The starting design is a 70-residue, arginine-rich minibinder whose second and third helices rest against a mostly helical patch of DNA-deoxyinosine glycosylase from Methanomicrobiales. Every structure and binding outcome here is computed, and none is measured.

Target sequence: MTGGSGGPAPPEDGRRRSLPPVAGPDARVLILGSFPSEQSLEKEEYYANPRNQFWHIMEALFSIDPALPYGERCAALVDRGVALWDVVASCRRAGSSDAAIRDAAANDIEGFLARHRRVRHIALNGTTGAEAQLRRHNPGIFSLPGISVATYPSTSPAHARLTLAEKVAAWEEICGFL

Starting binder: RIRDEIAALRRRVRRLARRFRGSRAYRRLRRFYRIASLMYDAISDDNRRTRRVFRRFRRRFRRRLRRLLR

Binder helix 2 lays I35 and M39 across the target's A165, V168 and A169. Helix 3 covers target L162 and E166, while binder R31, R60 and R64 form salt bridges with target E172. This design is the first reference, and each variant is built from and compared with the current reference.

## Positions 35, 49 and 53

What do I35->V, R49->Q and V53->I do together? Computed binding goes up, and this variant becomes the reference. Q49 keeps contact with target L162 while removing a positive charge beside target R161. The larger I53 also reaches target A169, and the smaller V35 stays on target V168 and A169 but leaves E172. Less repulsion and rearranged packing could both contribute.

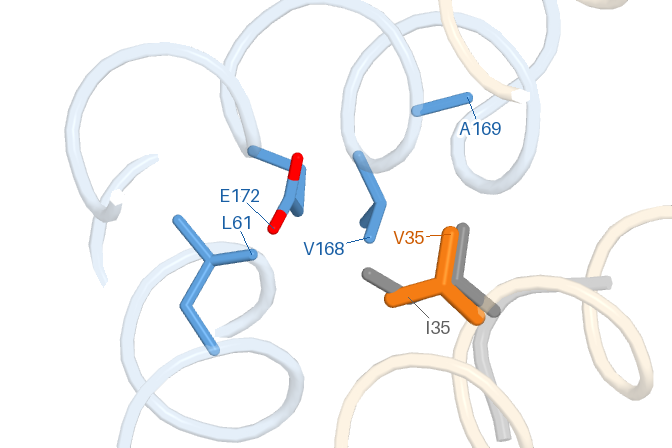
I35->V beside target V168, A169 and E172, with the old side chain gray, the new one orange and target residues blue. Here and below, any dashes link polar atoms that lie close in one sampled model; the text follows the consensus of the predictions, so the two can differ.

## Loop position 43

Does I43->Y matter? It is predicted to be tolerated, with little change, so the reference stays. Isoleucine touches target E166, whereas tyrosine finds no lasting partner, suggesting that this contact contributes little.

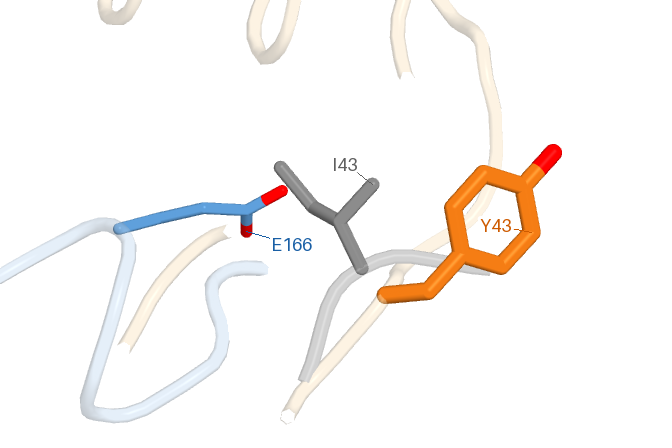
I43->Y near target E166.

## Three arginines

How does a variant with R27->K, R56->K and R60->E fare? Computed binding goes down sharply, and the binder cannot be placed reliably. The lysines preserve charge near target R80 and E173, but E60 puts an acid where arginine pairs with target E172. Repulsion is plausible, though no substitution is isolated.

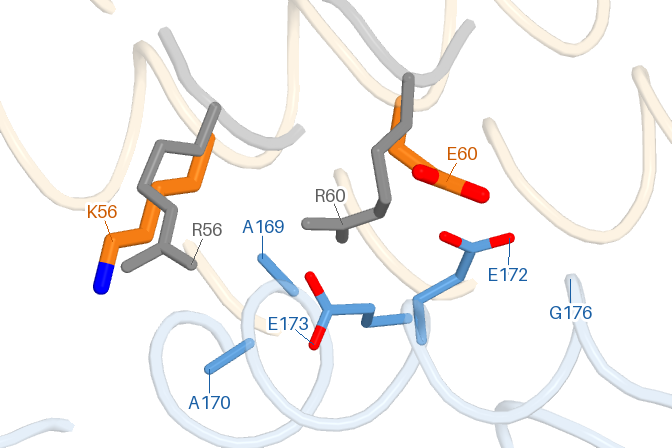
R60->E and R56->K, laid onto the reference pose near target E172 and E173.

## The loop and helix 3

What about I43->V, Q49->M and R60->E? The set is expected to hurt badly, leaving the binder's position uncertain. In the reference, these sites touch target E166, L162 and E172, respectively. The recurring charge reversal is a suspect, but the other substitutions may contribute.

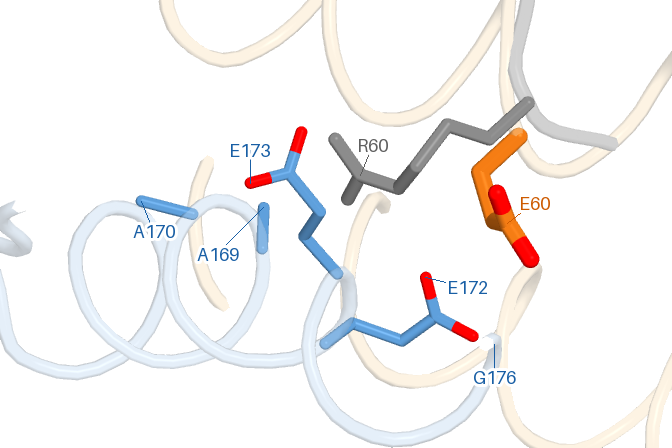
R60->E, overlaid on the reference pose beside target A169, E172 and E173.

## The middle of helix 2

What follows from R34->M, V35->F and M39->F? They are computed to be strongly unfavorable, with no dependable arrangement on the target. Methionine cannot reproduce R34's hydrogen bond to the backbone of target A60, and two rings may crowd the surface around target V168 and A169.

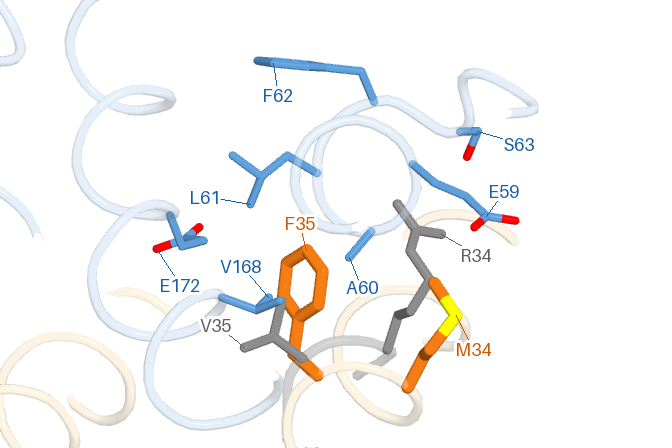
V35->F and R34->M near target A60, L61 and V168.

## Positions 35, 56 and 57

How do V35->L, R56->A and F57->I affect the design? Together they are predicted to be very damaging, and the binding mode becomes unclear. Alanine cannot keep R56's salt bridge to target E173, while the other substitutions reshape side chains lying against target V168, A169 and E172. Any of these could be responsible.

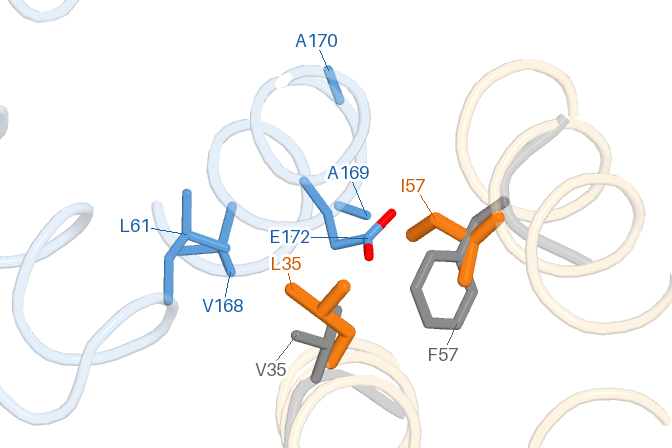
V35->L and F57->I, laid onto the reference pose by target V168, A169 and E172.

## Isoleucine at 31

What does R31->I do in helix 2? It is expected to help and is carried into the reference. Isoleucine retains the contacts with target L61 and C175 but gives up the salt bridge to E172, as does binder R64. Binder R28 now pairs with E172 and touches C175, and binder V35 regains E172. A nonpolar residue may suit this patch, with a neighbor supplying the charge.

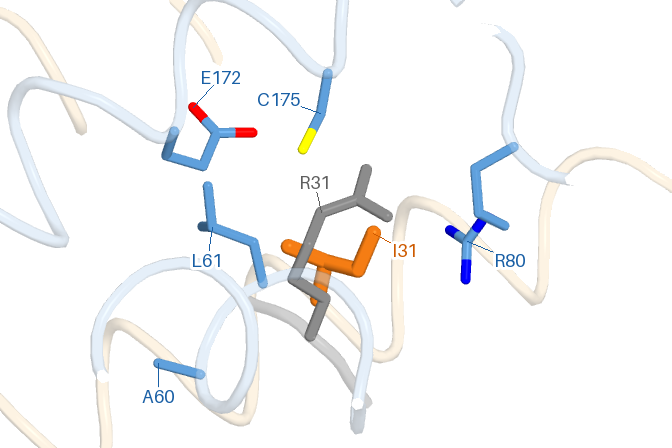
R31->I among target L61, E172 and C175.

## Isoleucine at 49

And Q49->I in helix 3? Computed binding goes down steeply. Isoleucine only grazes target L162, which glutamine rests against, and binder T50 loses its hydrogen bond to target E166. A branched, nonpolar side chain may fit this partly polar edge poorly.

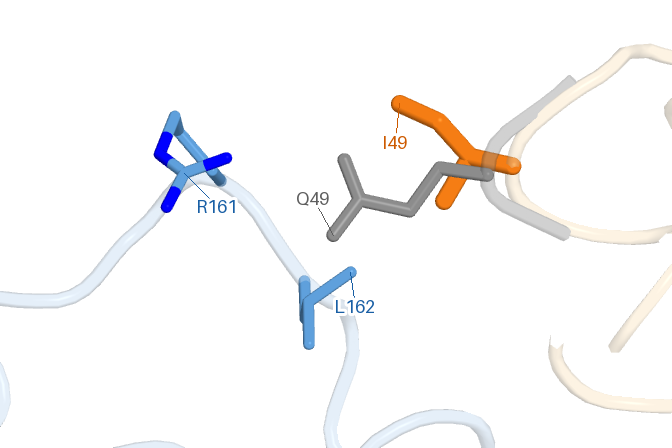
Q49->I beside target R161 and L162.

## Positions 32, 34 and 42

What comes of F32->W, R34->K and A42->L? The combination is computed to be highly unfavorable. W32 hydrogen-bonds to target E172 and L42 settles against target A165, but K34 loses arginine's hydrogen bonds to target S63 and the backbone of A60 and L61. Binder I31 and V35 also shed contacts, and the losses apparently outweigh the gains.

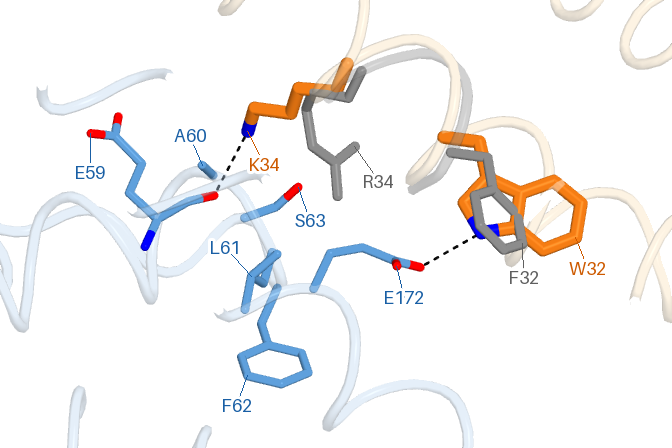
R34->K and F32->W near target A60, L61, S63 and E172.

## A ring at 31

How does I31->F compare? It is expected to hurt considerably. The ring keeps target L61 but trades C175 for E172, and binder R28 loses both target E172 and C175. Binder R56 and R60 gain salt bridges to target E173, which seem not to offset the disturbed fit.

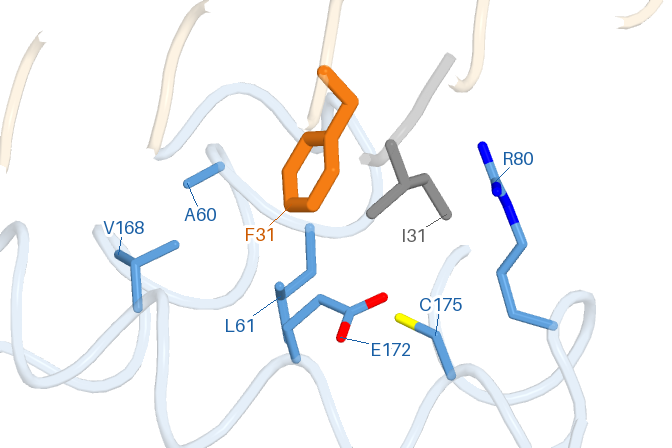
I31->F among target L61, E172 and C175.

## Helix 1

Does R15->A change anything? Computed binding stays about level, and the reference is kept. Neither side chain has a persistent target contact, which probably explains the indifference.

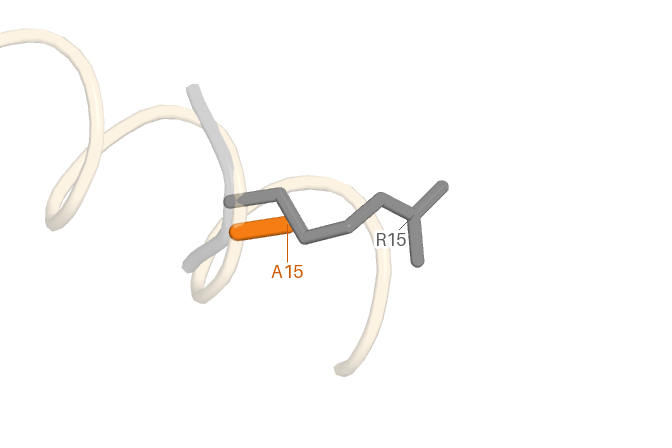
R15->A, with no target residue close enough to draw.

## Positions 27, 28 and 44

What happens with R27->E, R28->S and S44->P? This variant is predicted to be severely damaging. Although E27 removes a positive charge near target R80, S28 abandons target E172 and C175, and binder V35 and I53 lose some packing. Position 44 stays off the target. Binder R64 regains its salt bridge to E172, apparently without compensating.

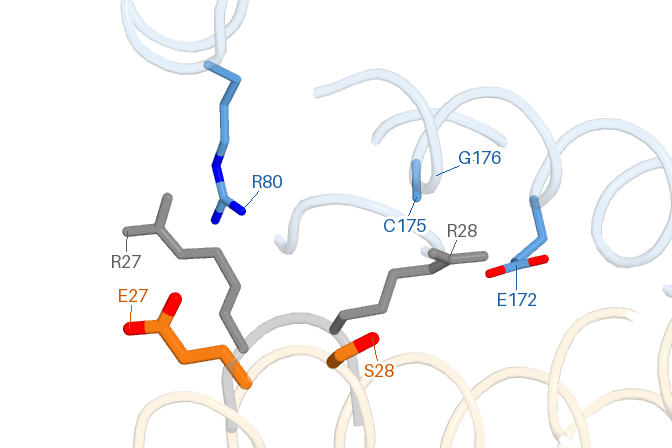
R28->S and R27->E near target R80, E172 and C175.

## Alanine at 60

What is the effect of R60->A alone? Computed binding goes down a long way, and no clear placement emerges. Arginine hydrogen-bonds to the backbone of target A169, pairs with E172 and lies against E173. Alanine has neither the reach nor the polar group, so the binder probably loses an anchor.

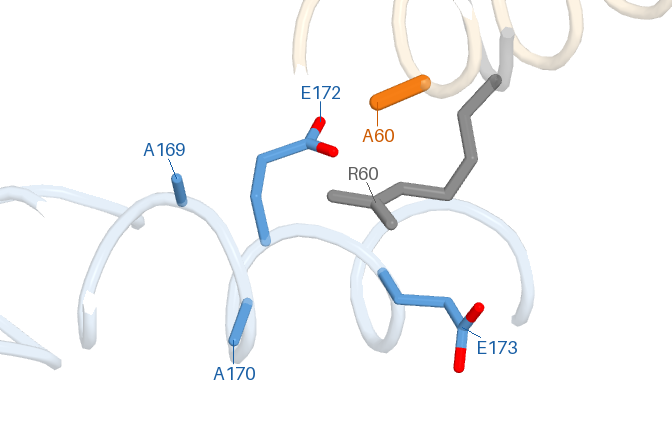
R60->A beside target A169, E172 and E173.

## Lysine at 60

And R60->K? This too is computed to be strongly unfavorable, with the binder's placement in doubt. Lysine keeps the charge, so charge alone seems insufficient. Arginine's broad guanidinium group may be needed to engage target E172 and the A169 backbone at once.

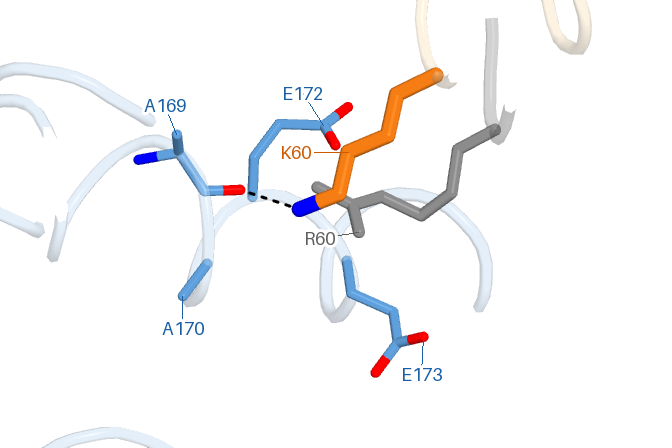
R60->K beside target A169, E172 and E173.

## Loop position 44

What does S44->P do by itself? It is predicted to be advantageous and joins the reference. Neither residue steadily touches the target, so contacts do not explain the gain, though proline may stiffen the loop. The earlier loss with this substitution therefore probably comes from R27->E, R28->S or both.

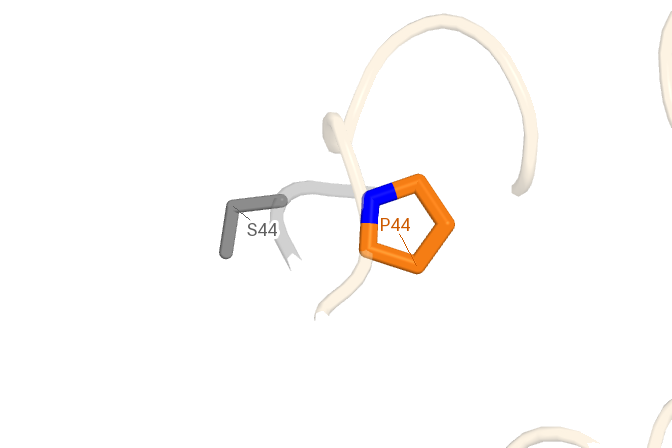
S44->P, with no target residue near enough to show.

## A hydroxyl at 32

How does F32->Y fare? It is expected to hurt. Either ring lies against target E172, but binder R28 loses its salt bridge there, I31 leaves target C175, and R34 swaps a hydrogen bond to target L61 for one to S63. The hydroxyl may shift helix 2 enough to outweigh new contacts with target A165 and E173.

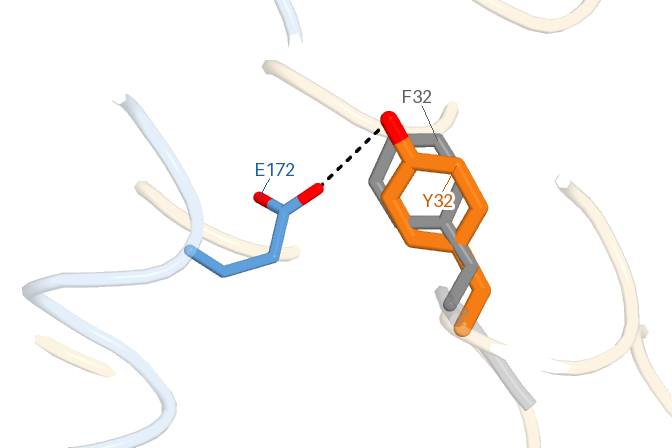
F32->Y against target E172.

## Positions 31, 35 and 38

What do I31->L, V35->F and L38->F bring? Computed binding goes down greatly, with no trustworthy pose. In the reference, I31 meets target C175, V35 sits against target V168, A169 and E172, and L38 only skims the surface. Added bulk may hold the helix away, although no single substitution can be blamed.

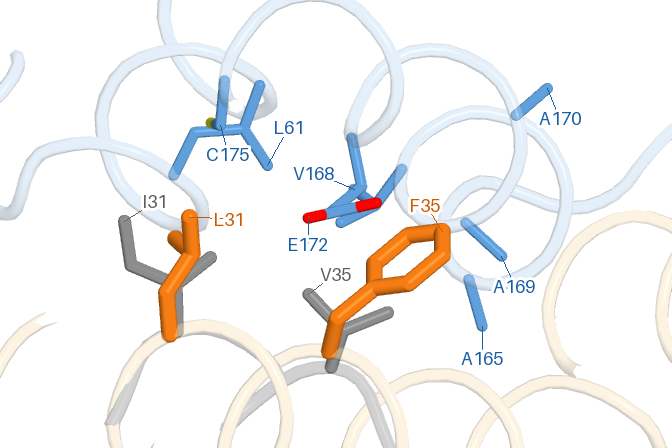
V35->F and I31->L, laid onto the reference pose near target L61, V168, A169 and C175.

## The resulting design

The best design carries I35->V, R49->Q, V53->I, R31->I and S44->P. Its predicted binding is far better than the starting design's, and its interface is modelled with confidence.

Final binder: RIRDEIAALRRRVRRLARRFRGSRAYRRLRIFYRVASLMYDAIPDDNRQTRRIFRRFRRRFRRRLRRLLR

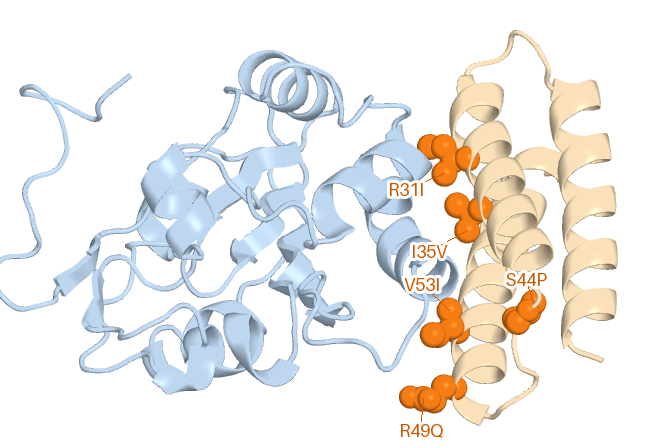
The final complex, with the target pale blue, the binder pale orange and side chains that differ from the start as orange spheres.

What does this target want from a binder? The predictions favor arginines at binder positions 60 and 28 around target E172, and at 34 against the backbone of target A60 and L61. The evidence is most direct for R60, which even lysine cannot replace. They also favor nonpolar binder residues across the middle: I31 by target C175, F32 and F57 against E172, V35 and M39 over A169, and I53 on L162. At the edge, neutral, polar Q49 and T50 hydrogen-bond to target R161 and E166, and proline is preferred at loop position 44.

The predictions argue against phenylalanine at 31, tyrosine at 32 and isoleucine at 49. Leucine or phenylalanine at 35 and the loss of R28 or R34 also look risky, though each appears only alongside other substitutions.